Scientist: The target is an NADPH-dependent FMN reductase-like domain-containing protein from Rhodobacterales, possibly just one domain of it.

Its sequence is: MSKLLFFAGSSRKESVNSKLAQSAAELGQSFEPGRISVTLVDLADFDAPNVDGASATTSEVPEQVIKFRELLRAHDGFFIGSDEYTGAYSSILRNLIGWLVLTSGPDDTAFKSKPVAICGASSRGVGSVRGHPALQQLFVTLGANVISQHIRLGTGASAFQQDGKLTESVKRQLLDNAIPKLLSAVG

The starting minibinder, 64 residues long, is: PSSPDSLEDALEYFEKRSEEFRRFLKKEGHNSEVSRAYLRFILFGDREAGRELRRRFEEWRRSQ

Predicted starting complex, target first:
Amino acid sequence: MSKLLFFAGSSRKESVNSKLAQSAAELGQSFEPGRISVTLVDLADFDAPNVDGASATTSEVPEQVIKFRELLRAHDGFFIGSDEYTGAYSSILRNLIGWLVLTSGPDDTAFKSKPVAICGASSRGVGSVRGHPALQQLFVTLGANVISQHIRLGTGASAFQQDGKLTESVKRQLLDNAIPKLLSAVG
Amino acid sequence: PSSPDSLEDALEYFEKRSEEFRRFLKKEGHNSEVSRAYLRFILFGDREAGRELRRRFEEWRRSQ
């Protein structure tokens, strides 16, 4: 059974990227029941002290980092919901990856040689291009097999229905690209 | 004028040249000294790594 981990690149629970990760997890769980195990996490649960460049040692690894590292290592592939405009990576995600690189080295992160789907949706057209490429470059540099998808919203269209769920258009776009590609890559 | 060594100025330098920089990183590979410097710079704000990265990148650009 292939294990997939889903999370947003940002800690904001009601953001587009959080809802995108949630919807993708629901779609992945339904796609091939019994073959795929899906876990959805909130990066806020792993918020750890900042790993700035002044902290040169690994003698005191935060418990949150240990838990996050173990969670990553237990999974075969990943889905990251990213806000194309502002959420290339959050300060929490950058900090956690910094800890992983510091404590395990850049070649022994949980992402090397594993599929990582990076999927962003934007209600704004122009500014989103820089955010997505930056996150993609980080994971390519970590050695991941990156799968990228841009979710297209209509001009002025909301990504959300009245009930707060992502629209059927967004769900269809995920099912046409990132979800099947990720599931194929793990399995 | 902005300090040439400020973290913000260093980040902006690479961002303005992002397509060319991505080609450079791809050429160097994910387990190179350049890729390690990139990770130290981006993840830790390591200013020395950022300066070394810029030096190597500019050298590569001149050889194109």

Where does it sit?

Colleague: Against a mostly helical surface that includes target I97, V101, L138 and T141. All structures and binding effects here are computed estimates that only experiments could confirm.

Scientist: The first step makes the binder edits E15->D, H30->P and L39->E. What happens?

Colleague: E15, in helix 1, touches target R130. Loop residue H30 grazes target D107, K112, T141 and G143, and L39, in helix 2, rests on target T141 and L142. Predicted affinity decreases, with no reliable placement for the binder, so the starting design remains the parent sequence. Proline may strain the loop, or glutamate may suit leucine's spot poorly.

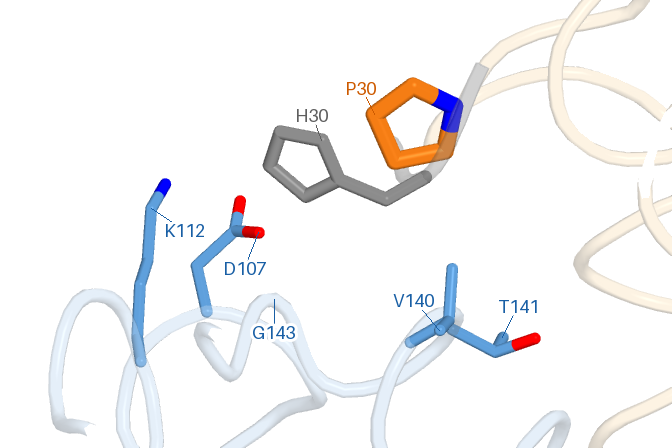
H30->P near target D107, K112, T141 and G143, with the old side chain gray, the new one orange and target residues blue. Here and below, any dashes link polar atoms that lie close in one sampled model; the description keeps to bonds found in a majority of the models.

Scientist: What about Y38->F, I42->Y and R51->N?

Colleague: In helix 2, Y38 contacts target Q137 and T141, while I42 just reaches target Y89 and R94. R51, in helix 3, has no steady contact. The combination is predicted to strengthen binding and becomes the parent sequence. The binder shifts: F38 meets target A134, Q137 and L138, Y42 also meets A134, and binder G29 gains a backbone hydrogen bond to Q137. Losing the hydroxyl may let ring 38 settle on nonpolar surface, though no edit is isolated.

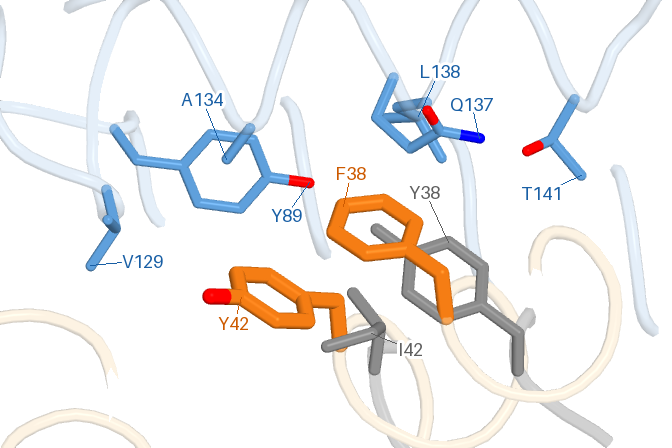
Y38->F and I42->Y with target Y89, A134, Q137, L138 and T141.

Scientist: And E15->Y, F21->L and L39->Q?

Colleague: E15 lies against target S128 and V129, hydrogen bonding to S128 and the V129 backbone. F21, in helix 1, also touches V129, and L39 now contacts target P106 and T141. This step is predicted to be damaging and is dropped. No dependable pose emerges. Losing the glutamate's hydrogen bonds could contribute, but the cause is unclear.

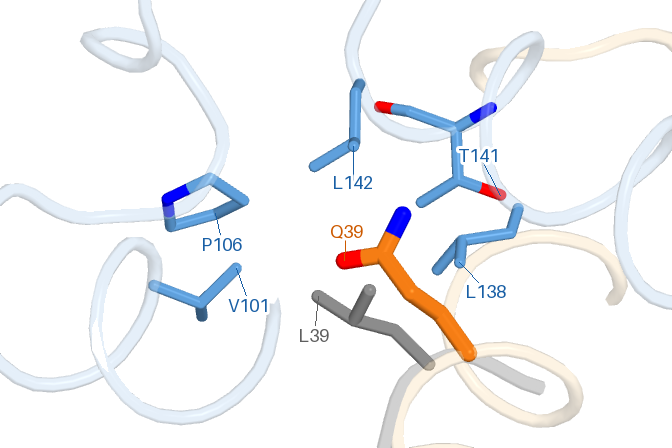
L39->Q beside target P106, T141 and L142.

Scientist: What does H30->A do alone?

Colleague: H30 rests on target V140 in the parent sequence. Predicted affinity decreases, so histidine stays. A30 only brushes target D107, and the binder shifts. It gains contacts with target Q137 and T141, but loses the G29 hydrogen bond and some packing on target A134 and V101. Histidine may help position the loop.

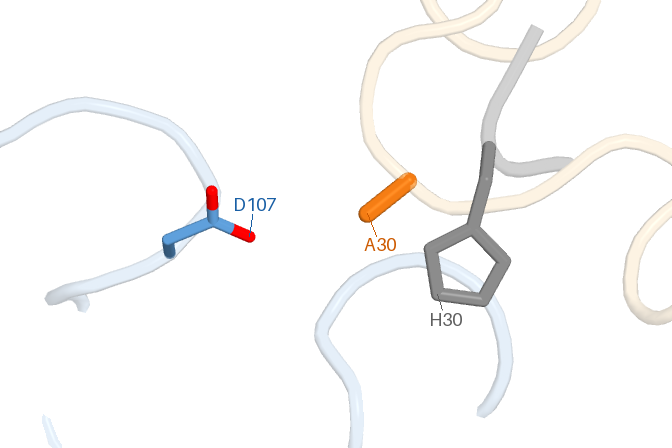
H30->A with target D107.

Scientist: How do L7->Y, G29->A and F38->L fare?

Colleague: L7, in helix 1, grazes target R94. Loop residue G29 hydrogen bonds to target Q137, and F38 covers target A134, Q137 and L138. The edits are predicted to weaken binding greatly and are discarded. With no trustworthy pose, I can only infer that leucine fills the ring's space poorly or that the loop prefers glycine's flexibility.

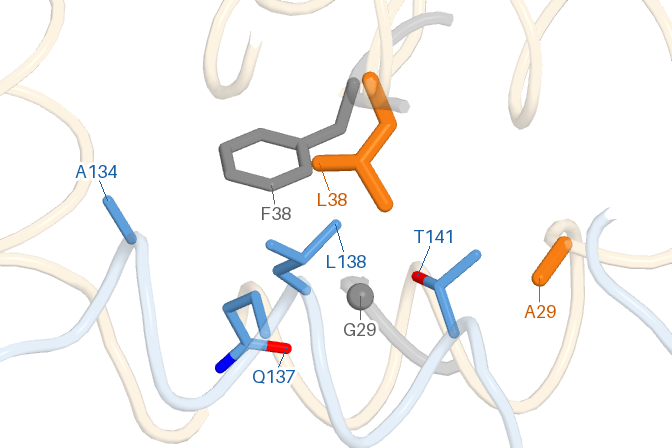
F38->L and G29->A with target A134, Q137, L138 and T141.

Scientist: Take F21->N, F38->H and L43->F.

Colleague: F21 touches target V129, F38 occupies that same patch, and L43, in helix 2, nestles among target I97, G98, V101 and L138. Predicted affinity decreases sharply, leaving the parent sequence unchanged. The binder cannot be placed with confidence. Two nonpolar contacts become polar, and phenylalanine may crowd the leucine's site; any of these could matter.

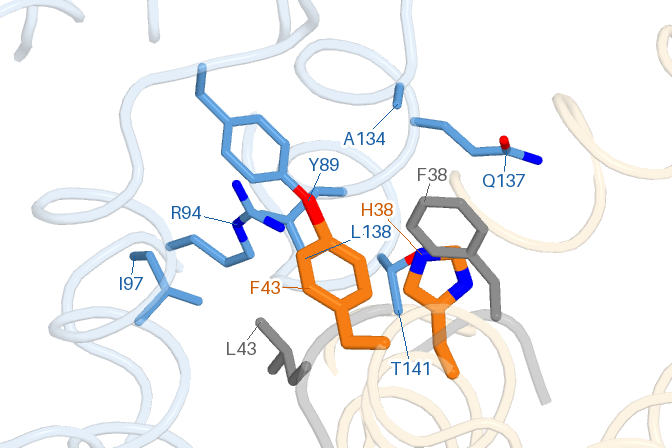
L43->F and F38->H among target R94, I97, A134, Q137 and L138.

Scientist: What follows from R22->I, S35->L and Y42->I?

Colleague: R22, in helix 1, lightly touches target V126 and P133. S35, in helix 2, sits against target T141, and Y42 against target A134. This step is predicted to be very damaging and is not kept. Its pose is uncertain. Leucine may be too large for the serine's space, and restoring isoleucine at 42 may give up useful ring packing.

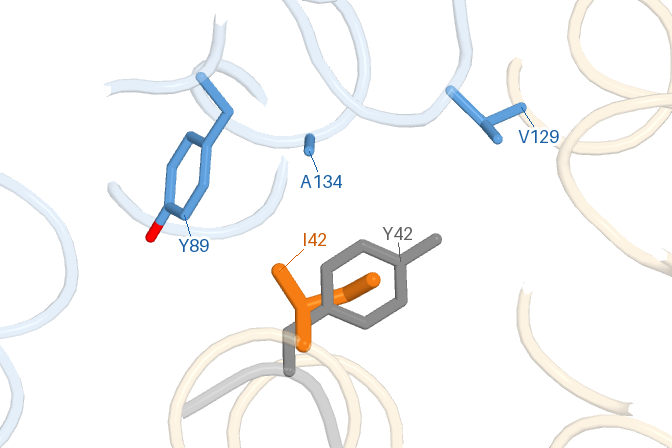
Y42->I near target Y89, V129 and A134.

Scientist: And H30->M?

Colleague: Again this replaces the histidine on target V140. It is predicted to weaken binding, so H30 remains. Methionine only skims target T141 and G143. In the shifted pose binder Y42 gains target L138, but G29 loses its hydrogen bond. Alanine loses that bond too, suggesting histidine supports the loop in a way neither nonpolar replacement does.

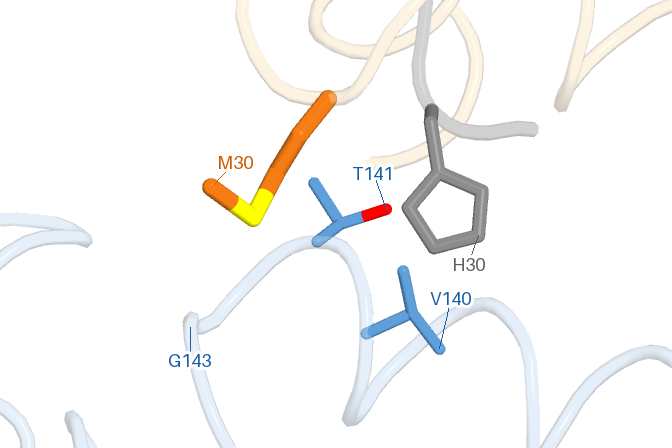
H30->M with target V140, T141 and G143.

Scientist: What about E15->Y, R22->L and L39->Q?

Colleague: E15 hydrogen bonds to target S128 and V129, R22 grazes target V126 and P133, and L39 touches target P106 and T141. Predicted affinity increases greatly, making this the parent sequence. The pose shifts, putting Y15 on target P133 and L22 on target Q136, Q137 and V140. Q39 hydrogen bonds to both the side chain and backbone of target T141. Binder S18, F21 and L25 gain packing, although some contacts go, including the G29 hydrogen bond. Y15 and Q39 also occur in the unfavorable third step, so context matters: leucine at 22 may let helix 1 lie along the target helix.

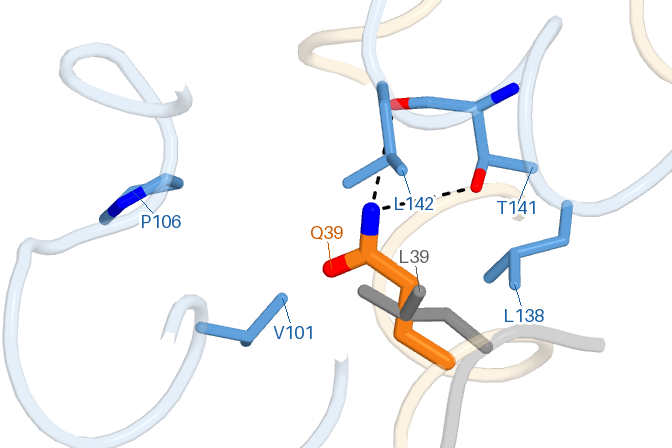
L39->Q with target V101, P106, L138, T141 and L142.

Scientist: Next come F21->Y, L22->R and Q39->L.

Colleague: F21 now touches target Q137, while L22 and Q39 make the contacts just described. Predicted affinity decreases steeply, and the edits are dropped. The binder adopts a different pose, with Y21 on target T141, R22 hydrogen bonding to the target V140 backbone, and L39 over at target V51 and G98. The two reversions probably remove anchors for the earlier arrangement, though tyrosine may contribute.

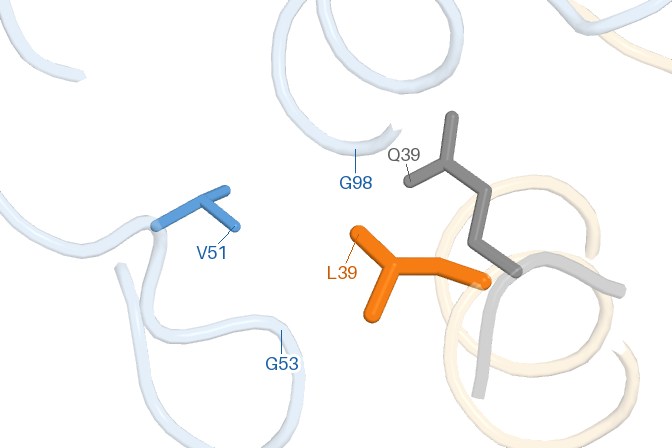
Q39->L with target V51, G53 and G98.

Scientist: What does L43->D do?

Colleague: L43 contacts target R94, I97, G98, V101 and L138. Aspartate is predicted to be severely damaging, so leucine stays. No convincing pose results. The likely reason is that a short, charged side chain loses hydrophobic packing and is costly to pull out of water, even with target R94 nearby.

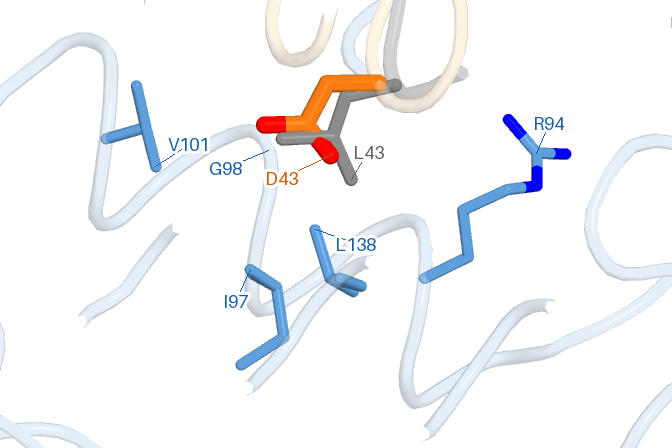
L43->D among target R94, I97, G98, V101 and L138.

Scientist: How about E12->P, F21->Y and F44->D?

Colleague: E12, in helix 1, has no steady contact. F21 touches target Q137, and F44, in helix 2, lies over target V51, G53 and G98. Together the edits are predicted to weaken binding greatly, and none is kept. The placement is unreliable. Proline may disrupt the helix, and aspartate removes a ring suited to the flat surface that glycines offer.

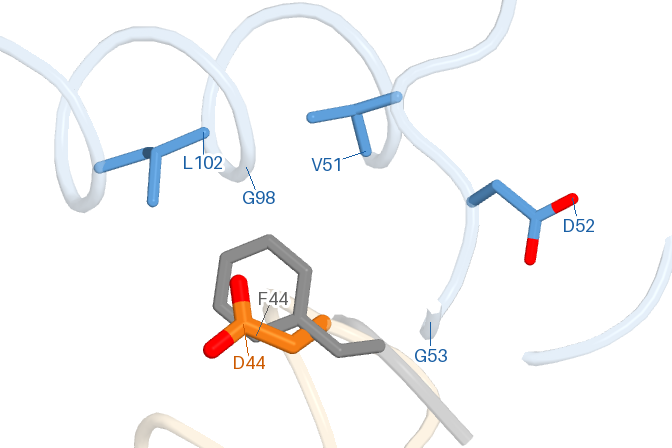
F44->D near target V51, D52, G53, G98 and L102.

Scientist: And F21->L alone?

Colleague: The phenylalanine rests against target Q137. Leucine is predicted to be advantageous and joins the parent sequence. It keeps that contact, while binder N31 gains a hydrogen bond to target D107 and binder F44 reaches target L102. The smaller side chain may let the interface settle, though the local contact alone does not explain the gain.

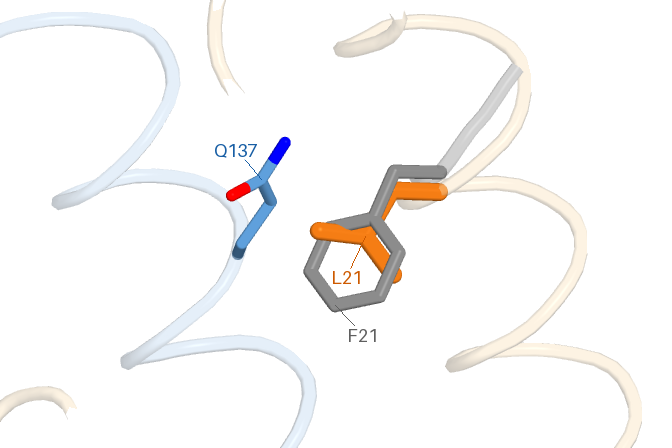
F21->L beside target Q137.

Scientist: What happens with K26->G, L43->Q and F44->Y?

Colleague: K26, in helix 1, touches target V140. L43 fills its nonpolar site and makes a backbone hydrogen bond to target R94, and F44 covers target V51, G98 and L102. There is a large decrease in predicted affinity, so the parent sequence stands. No clear pose appears. Added polarity at 43 and 44 probably suits this surface poorly, and glycine may loosen the helix.

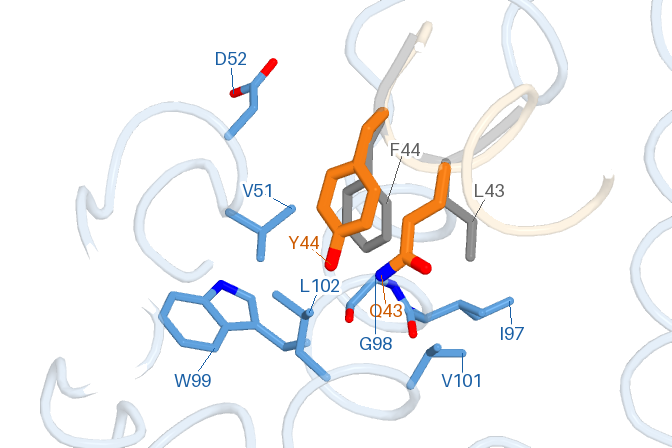
L43->Q and F44->Y with target V51, I97, G98, V101 and L102.

Scientist: And L25->N?

Colleague: L25, in helix 1, lies across target Q137 and T141. The edit is predicted to be highly damaging and is rejected. Asparagine hydrogen bonds to target Q137 but loses the packing. Apparently one hydrogen bond cannot replace leucine's cover over the carbon atoms of these polar residues.

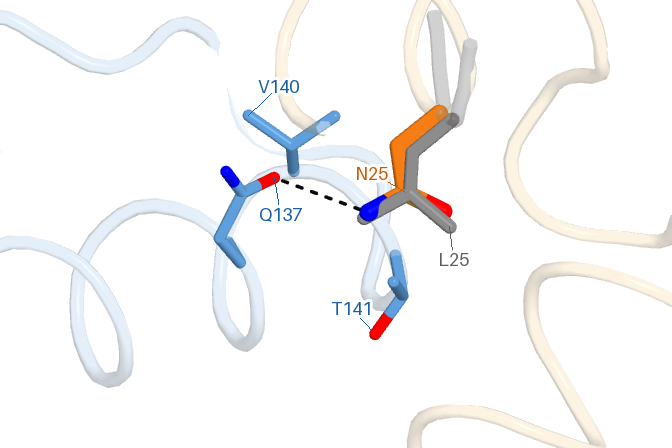
L25->N with target Q137, V140 and T141.

Scientist: Which design comes out best overall?

Colleague: The one carrying E15->Y, F21->L, R22->L, Y38->F, L39->Q, I42->Y and R51->N. Its predicted affinity is far above the start's, and its interface is modelled with confidence.

Its sequence is: PSSPDSLEDALEYFYKRSEELLRFLKKEGHNSEVSRAFQRFYLFGDREAGNELRRRFEEWRRSQ

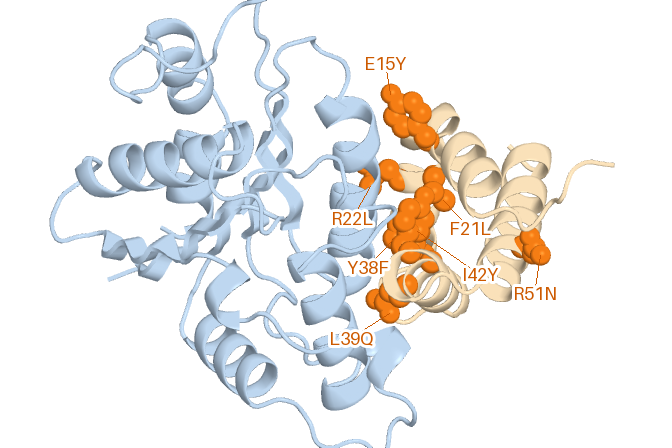
The final complex, with the target pale blue, the binder pale orange and side chains that differ from the start as orange spheres.

Scientist: So what does this target want from a binder?

Colleague: The predictions favor leucines at binder positions 21, 22 and 25, covering target Q136, Q137, V140 and T141. L22 stands out, since leucine in place of arginine there is all that separates the best design from the unfavorable third step. They also favor L43 against target I97, V101 and L138, and histidine at 30 in the loop.

With support only from combined edits, they favor aromatic rings at 15, 38, 42 and 44, and glutamine at 39 to hydrogen bond with target T141. They argue against charged or polar replacements at 43 and 44, arginine at 22, and trading the packing at 25 for a lone hydrogen bond.